# A nanobody against a Pseudomonas DUF3305 domain-containing protein

The starting nanobody sat against several strands and an adjoining loop of its target, a DUF3305 domain-containing protein from Pseudomonas. CDR2 lay across the strands, CDR1 and CDR3 met the target alongside it, and the framework reached the loop. All structures and binding effects here were computed rather than measured, and could be mistaken.

Target sequence, possibly a single domain: MKKLEFELQPLRVPSDWTITINNLYEIELTPETAHWFSSSVLLGGARQSTGYCFDSRVEPEGDPKGEFVVEFLTIKYDRKGEPIGDSAKTLEIFRTTCKKKYIEKIEQYMREN

Starting nanobody: QWQLVESGGGLVQAGGSLRLSCTASGRTFGNSYAGWYRQTAGNEREWVAFIFKLGMTLYADSVKGRFTISRDNAKNTVYLQMNSLKPEDTAVYYCARIDQKIGSDDSKTYWGQGTPVTVSS

Predicted structure:
Amino acid sequence: MKKLEFELQPLRVPSDWTITINNLYEIELTPETAHWFSSSVLLGGARQSTGYCFDSRVEPEGDPKGEFVVEFLTIKYDRKGEPIGDSAKTLEIFRTTCKKKYIEKIEQYMREN
Amino acid sequence: QWQLVESGGGLVQAGGSLRLSCTASGRTFGNSYAGWYRQTAGNEREWVAFIFKLGMTLYADSVKGRFTISRDNAKNTVYLQMNSLKPEDTAVYYCARIDQKIGSDDSKTYWGQGTPVTVSS
Repeated sequence: MKKLEFELQPLRVPSDWTITINNLYEIELTPETAHWFSSSVLLGGARQSTGYCFDSRVEPEGDPKGEFVVEFLTIKYDRKGEPIGDSAKTLEIFRTTCKKKYIEKIEQYMREN
Repeated sequence: QWQLVESGGGLVQAGGSLRLSCTASGRTFGNSYAGWYRQTAGNEREWVAFIFKLGMTLYADSVKGRFTISRDNAKNTVYLQMNSLKPEDTAVYYCARIDQKIGSDDSKTYWGQGTPVTVSS
């Protein structure tokens, strides 16, 4: 018995990147699907070797008229591989109502960083 | 004066739960980074959990699956839900707010006063 009706959104992820949180499904944001976009994080990822990472969601959460929002940032890690919270530095905040542009922006960021 | 005030600490038996709260006065948490740290006597303050501006969370390995950080901007409060507590979780817990401007290398960390948590076996 399957617990989910939808597949996760396919993403082009470079080999050194890890998707740390993935609540992004292969569906469009509509009134009928808005529930699937209500997570506080839709998609988050990190390349620990460089410290580049991103965090994203729909704002307002679960709103069919909402925007996809992405925070691109860096964070440093200690010798044990734990993130150092006060080292976080925001590079860019990107907003779009278009899921395709949201995905393309994230994939581009991962390719270039 | 602007400050962070923690509450919710106390004595609890192993396996129990506590929810810590951290409320900012005078300024909002807004879209700041926030975190929880803990400290035992004679040791350096240890990072526990971190919440990013948009809500992504990170956890120390020792608490993953047991602790949950969250934020309620309407109440200007950051939470740490601590489940399945162990004696080794005994510490003074500190809330932190980390202010950072886009494009700046500098950040400023603001600390609360700390709330003691004791987990007895």

Numbering is sequential along each chain and follows no antibody scheme. The binder's Leu54 nestled among target Asp55, Arg57, Val69, Val70 and Glu71, while its Tyr33 hydrogen-bonded to target Glu71 and Thr90. CDR3 ran along target Lys89 and Thr90.

## CDR2 and the target's strands

With tyrosine in place of Gly55, the binder was expected to bind about as tightly as the starting design. The ring reached target Ser40 and Arg57, but the backbone hydrogen bond to target Asp55 disappeared, and binder Met56 left target Phe54. Gains and losses may have cancelled, and glycine stayed.

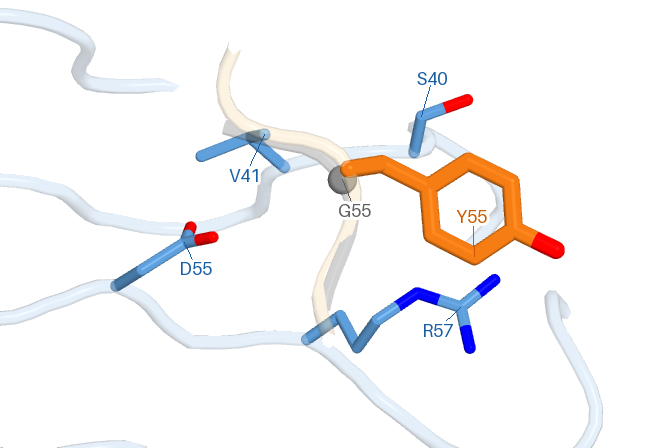
Tyrosine (orange, new) in place of binder Gly55 (gray, old), with target Ser40, Val41, Asp55 and Arg57 in blue. Here and below, any dashes link polar atoms that lie close in one sampled model; the description keeps to bonds found in a majority of the models.

The model said that histidine in place of Leu54, with tyrosine in place of Ile102, weakened the interface. The leucine had been well packed against the strands, and the isoleucine against target Thr90 and Ile93. The variant could not be placed reliably, and neither mutation could be blamed alone.

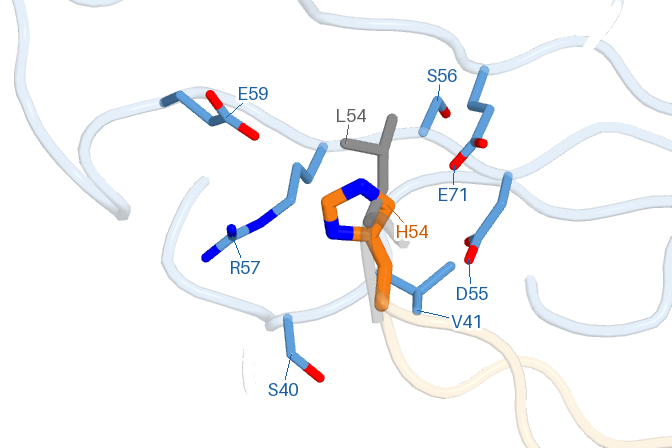
Histidine in place of binder Leu54, with target Asp55, Arg57 and Glu71.

Putting glutamine in place of Gly55, tryptophan in place of Met56 and serine in place of Gln100 was predicted to hurt binding. Originally, the first two positions hydrogen-bonded through their backbones to target Asp55, and the third to the backbone of target Thr90. Without a dependable structure, the fate of those bonds was unknown.

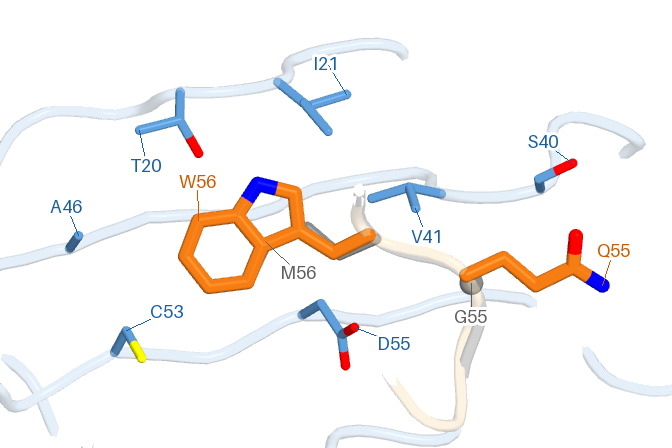
Tryptophan in place of binder Met56 and glutamine in place of Gly55, with target Ser40, Val41, Cys53 and Asp55.

The variant with serine in place of Gly30, leucine in place of Phe52 and threonine in place of Ser104 was a keeper, predicted to bind better. Position 30 still made no lasting contact, and position 104 still grazed target Lys89. Phenylalanine had rested on target Asp55, Leu73 and Ile75, whereas leucine only brushed Glu71, Leu73 and Ala88. Binder Leu58 gained target Ile75, and binder Phe50 replaced Ile98 against target Asp86. A smaller residue at 52 may have let its neighbours settle, though this variant did not isolate it.

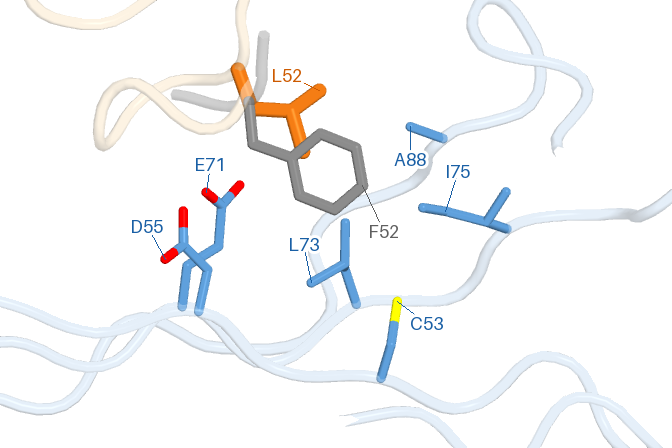
Leucine in place of binder Phe52, with target Asp55, Glu71, Leu73, Ile75 and Ala88.

Tryptophan in place of Lys53, set against the best design so far, gave a predicted tie. Lysine had by then only skimmed target Glu71, Thr90 and Ile93. Tryptophan leaned on Ile93 and made a backbone hydrogen bond to Glu71, but binder Ile102 lost Ile93 and binder Gln100 lost a hydrogen bond to Thr90. This apparently even trade was not kept.

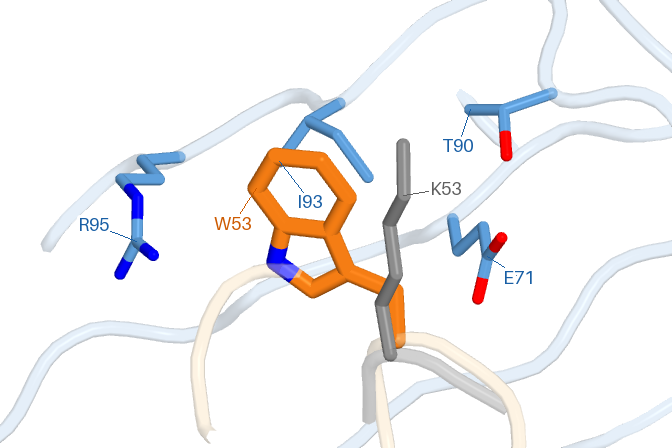
Tryptophan in place of binder Lys53, with target Glu71, Thr90 and Ile93.

With arginine in place of Lys53, the binder was expected to bind more tightly, and the mutation was kept. Arginine lay against target Glu71, formed a salt bridge with it and hydrogen-bonded to target Thr90, although binder Tyr33 lost its bond to Glu71. The charge was unchanged, so the gain probably came from the guanidinium group's reach and hydrogen-bonding geometry.

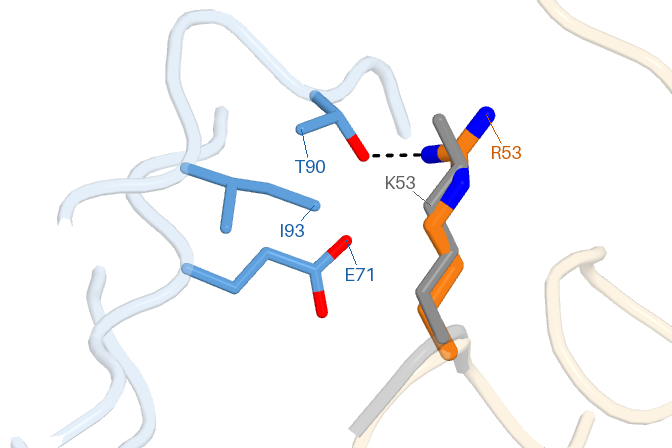
Arginine in place of binder Lys53, with target Glu71, Thr90 and Ile93.

## CDR1 and the surface around target Ala88

According to the model, aspartate in place of Thr28 left the interface intact. Neither residue steadily touched the target, and threonine stayed.

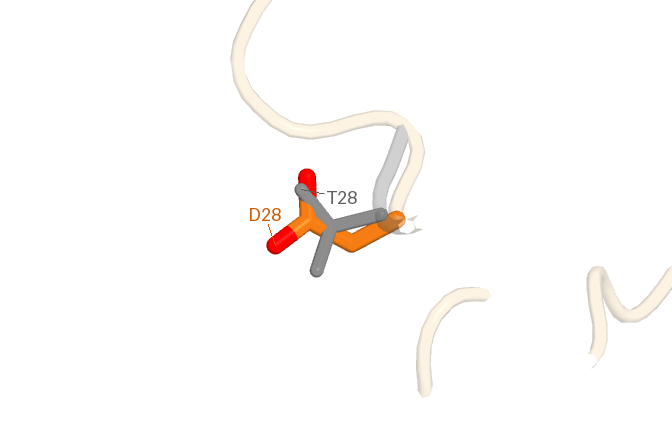
Aspartate in place of binder Thr28, with no target residue near enough to draw.

Asparagine in place of Leu52 was predicted to hurt binding. Where leucine had made only light contact, asparagine hydrogen-bonded to target Asp55 and Glu71, and binder Phe50 shifted from target Asp86 to Ala88. The new bonds may not have repaid the cost of stripping water from these polar groups.

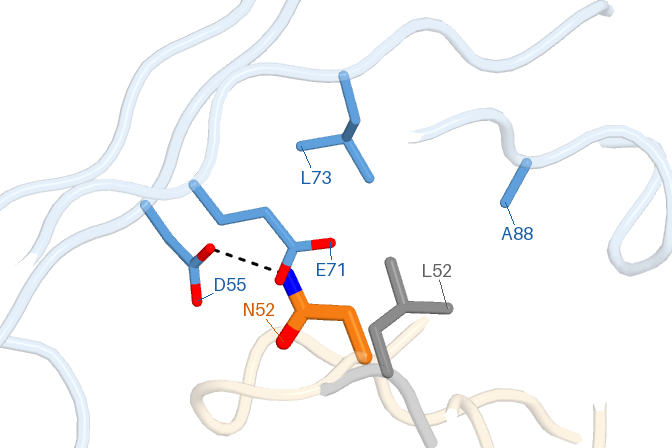
Asparagine in place of binder Leu52, with target Asp55, Glu71, Leu73 and Ala88.

The variant with serine in place of Gln100 was dropped, as it was predicted to bind worse. Serine hydrogen-bonded to target Ala88 and Thr90 but lacked glutamine's packing against Lys89 and Thr90. Binder Tyr33 exchanged its bond to the Thr90 backbone for contacts with target Glu71 and Leu73, and binder Phe50 left target Asp86. Glutamine's length seemed to matter as well as its polarity.

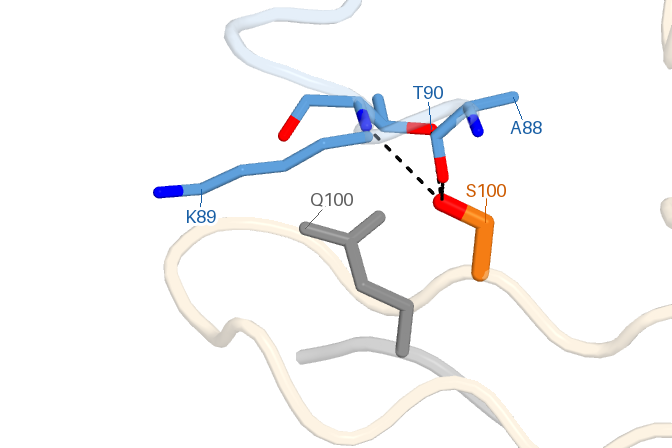
Serine in place of binder Gln100, with target Ala88, Lys89 and Thr90.

Leucine in place of Phe29 and valine in place of Ser32 together had the predicted advantage over the best design so far, and both were carried forward. Neither position held a steady target contact before or after. Yet binder Tyr33 regained its bond to target Glu71 and met Lys89, while binder Trp47 reached target Asp86, suggesting an indirect effect through the shape of CDR1.

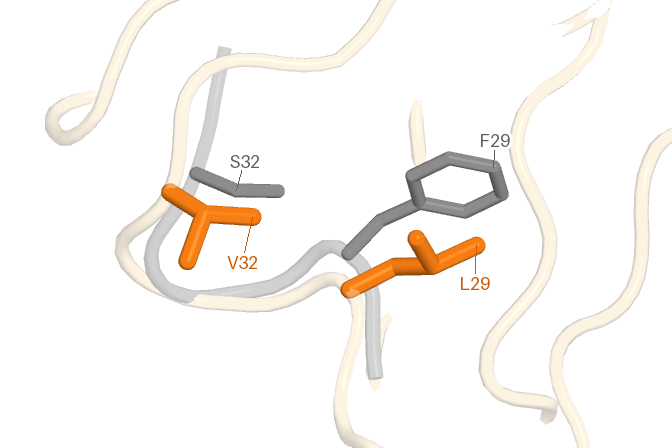
Leucine in place of binder Phe29 and valine in place of Ser32, with no target residue near enough to draw.

With proline in place of Leu52, the binder was expected to bind more tightly, making this the best design so far. Leucine had come to rest on target Ala88, whereas proline merely grazed Glu71 and Leu73. Binder Tyr33 lost its Glu71 bond, but binder Arg53 and Gly55 gained backbone hydrogen bonds to target Glu71 and Asp55, respectively, and binder Met56 reached Leu73. Proline's rigid ring plausibly held CDR2 in a shape that suited the strands.

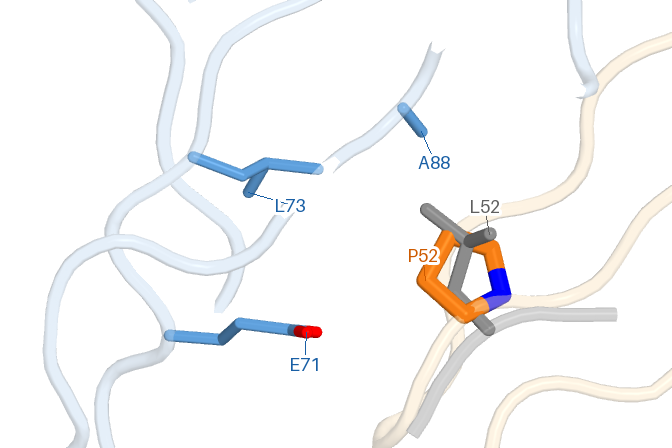
Proline in place of binder Leu52, with target Glu71, Leu73 and Ala88.

## Target Gly85 to Thr90

The model said that valine in place of Phe50 left the interface about as strong. Phenylalanine had covered target Gly85 and Asp86, while valine kept only Gly85, and binder Arg53 picked up target Ile93. The ring seemed dispensable, but with nothing gained it stayed.

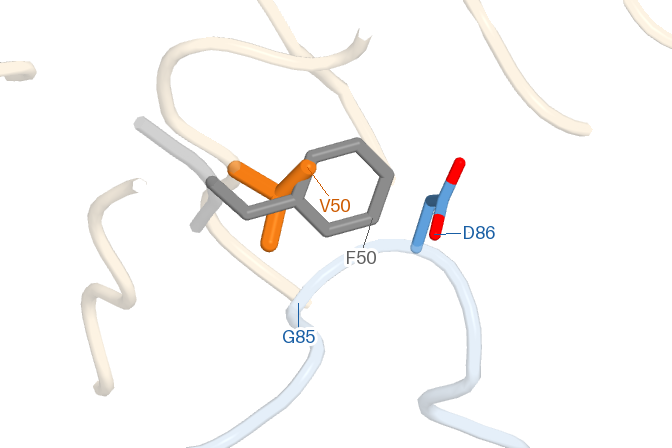
Valine in place of binder Phe50, with target Gly85 and Asp86.

Glutamate in place of Tyr33 was predicted to hurt binding severely. Tyrosine had lain along target Ala88, Lys89 and Thr90, hydrogen-bonding to the latter two. Glutamate gave this up and put a negative charge beside target Glu71, which lost its salt bridge to binder Arg53. Lost packing and repulsion probably both contributed.

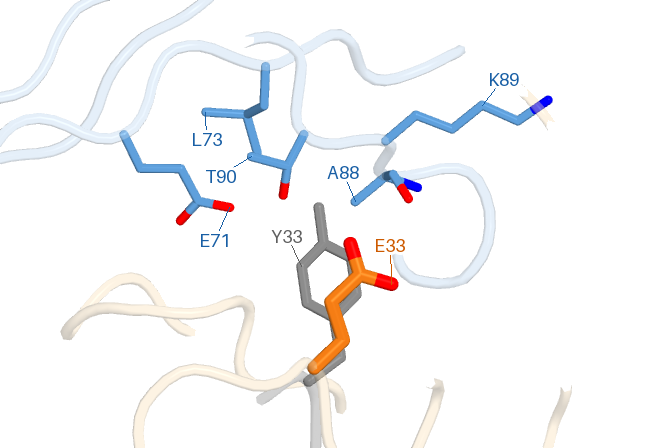
Glutamate in place of binder Tyr33, with target Glu71, Ala88, Lys89 and Thr90.

The variant with arginine in place of Tyr33, glutamine in place of Phe50 and glutamate in place of Ile102 was dropped, with far worse predicted binding. No trustworthy arrangement emerged. The replaced side chains had covered much of the stretch from target Gly85 to Thr90, which may have suited their more polar substitutes poorly.

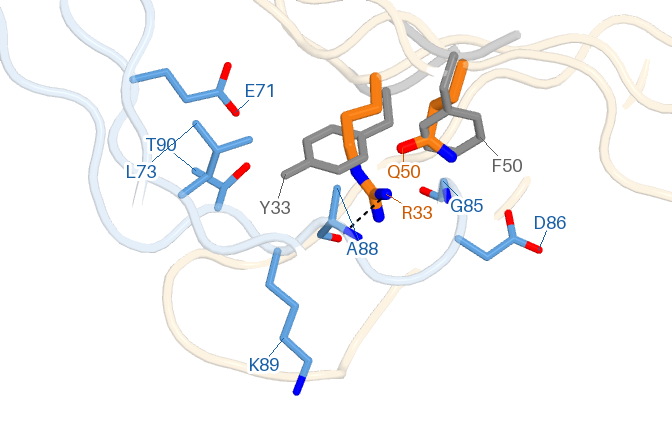
Arginine in place of binder Tyr33 and glutamine in place of Phe50, with target Glu71, Gly85, Asp86 and Thr90.

Against leucine in place of Tyr33, arginine in place of Phe50 and lysine in place of Gly103, the best design so far held a large predicted advantage. The same rings were removed, along with a glycine that had paired backbone to backbone with target Thr90. The modelled placement was too uncertain to explain the loss.

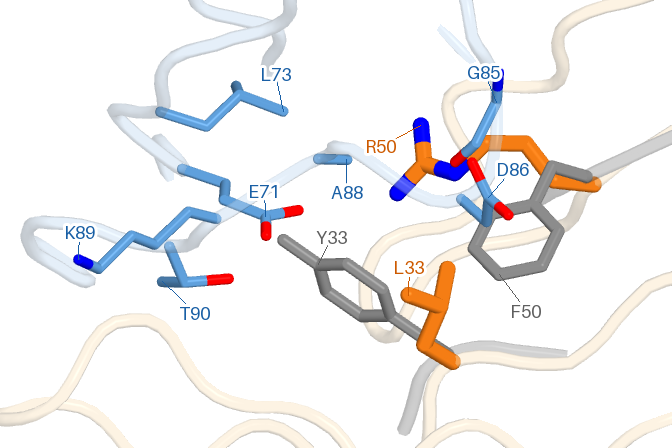
Leucine in place of binder Tyr33 and arginine in place of Phe50, with target Gly85, Asp86, Ala88 and Thr90.

## CDR3 along target Lys89 to Ile93, and CDR2

With valine in place of Ile102, the binder was expected to bind about as tightly. Valine preserved the contact with target Thr90 and added Glu92, so either branched side chain appeared to serve. Isoleucine stayed.

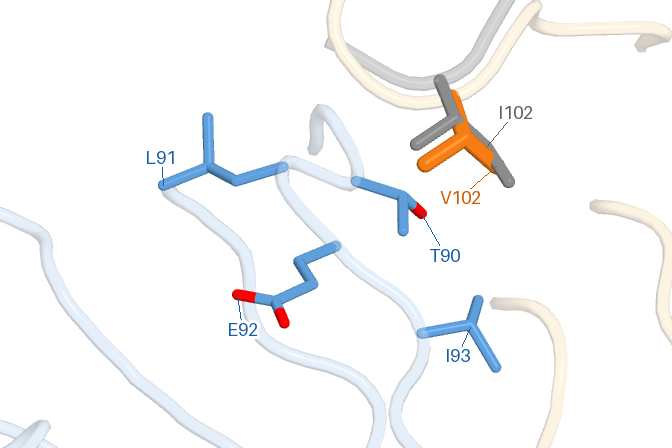
Valine in place of binder Ile102, with target Thr90, Glu92 and Ile93.

In the model, serine in place of Thr104 left the interface intact, and threonine was retained. Both only brushed target Lys89, though with serine binder Arg53 reached target Ile93. This reversal suggested that threonine had added little to the earlier triple mutation.

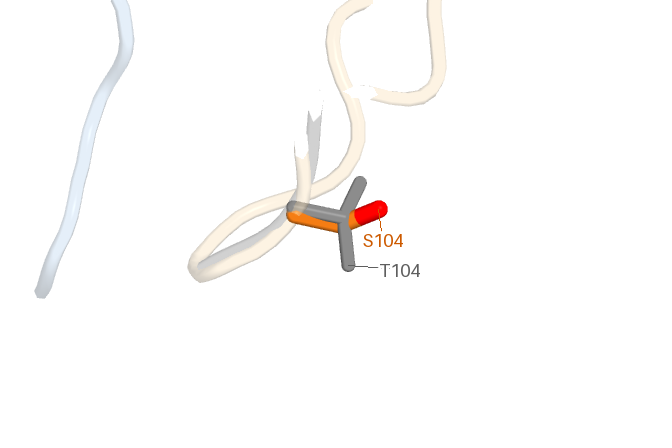
Serine in place of binder Thr104, with no target residue near enough to draw.

Leucine in place of Pro52, combined with tyrosine in place of Gln100, was predicted to hurt binding badly. Leucine, like proline, touched the target lightly. Tyrosine kept target Lys89 but lost glutamine's hold on Thr90, and binder Tyr37 and Trp47 lost contacts with target Asp86. Leucine had already fared worse than proline, so tyrosine's share was unclear.

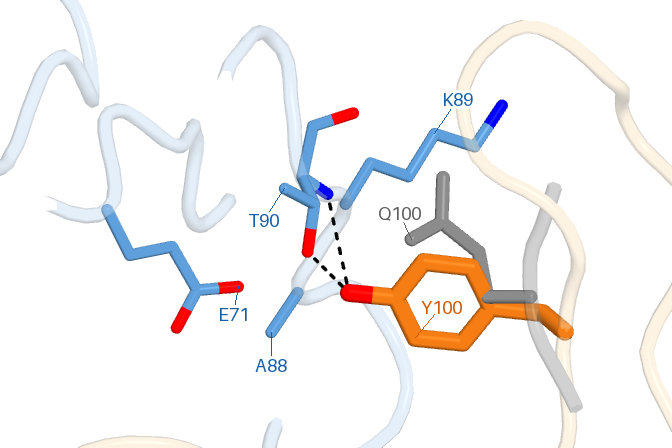
Tyrosine in place of binder Gln100, with target Ala88, Lys89 and Thr90.

The variant with threonine in place of Leu54 and tryptophan in place of Asp105 was discarded, being predicted to bind far worse. It had no reliable placement. Shortening the leucine that spanned the strands, removing the aspartate's salt bridge to target Lys89, or both could have been responsible.

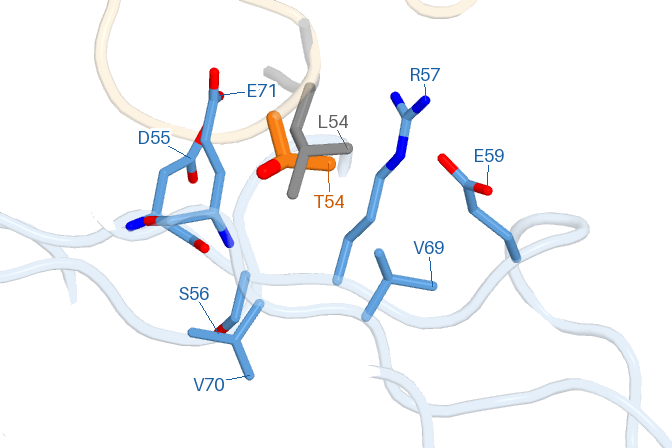
Threonine in place of binder Leu54, laid onto the earlier design's pose, with target Asp55, Arg57, Val69 and Glu71.

## The whole interface

The best design overall carried Leu29, Ser30, Val32, Pro52, Arg53 and Thr104. It was predicted to bind far better than the start, with a confidently modelled interface.

Its sequence: QWQLVESGGGLVQAGGSLRLSCTASGRTLSNVYAGWYRQTAGNEREWVAFIPRLGMTLYADSVKGRFTISRDNAKNTVYLQMNSLKPEDTAVYYCARIDQKIGTDDSKTYWGQGTPVTVSS

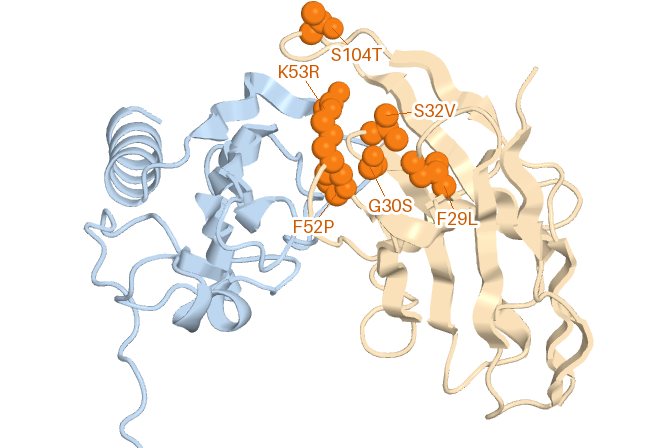
The final complex, with the target pale blue, the binder pale orange and side chains that differ from the start as orange spheres.

In the binder's CDR2, the predictions favored a compact nonpolar residue at 52, best of all proline, and arginine at 53 to pair with target Glu71. Binder Leu54 supplied broad hydrophobic packing, while the backbone at 55 and 56 bonded to target Asp55. Along target Ala88 to Thr90, they favored the ring of binder Tyr33 and the long polar side chain of Gln100, supported by Gly103 and the acidic Asp105. Binder Leu54, Met56, Gly103 and Asp105 were changed only in combinations, so their individual importance remained an inference. Valine was tolerated at binder positions 50 and 102, and the framework added contacts to the target's loop.

The predictions disfavored an acid at binder position 33, asparagine at 52 and the short serine at 100. The last two made new hydrogen bonds and still lost ground, whereas mutations that scarcely touched the target improved predicted binding, apparently by positioning their neighbours.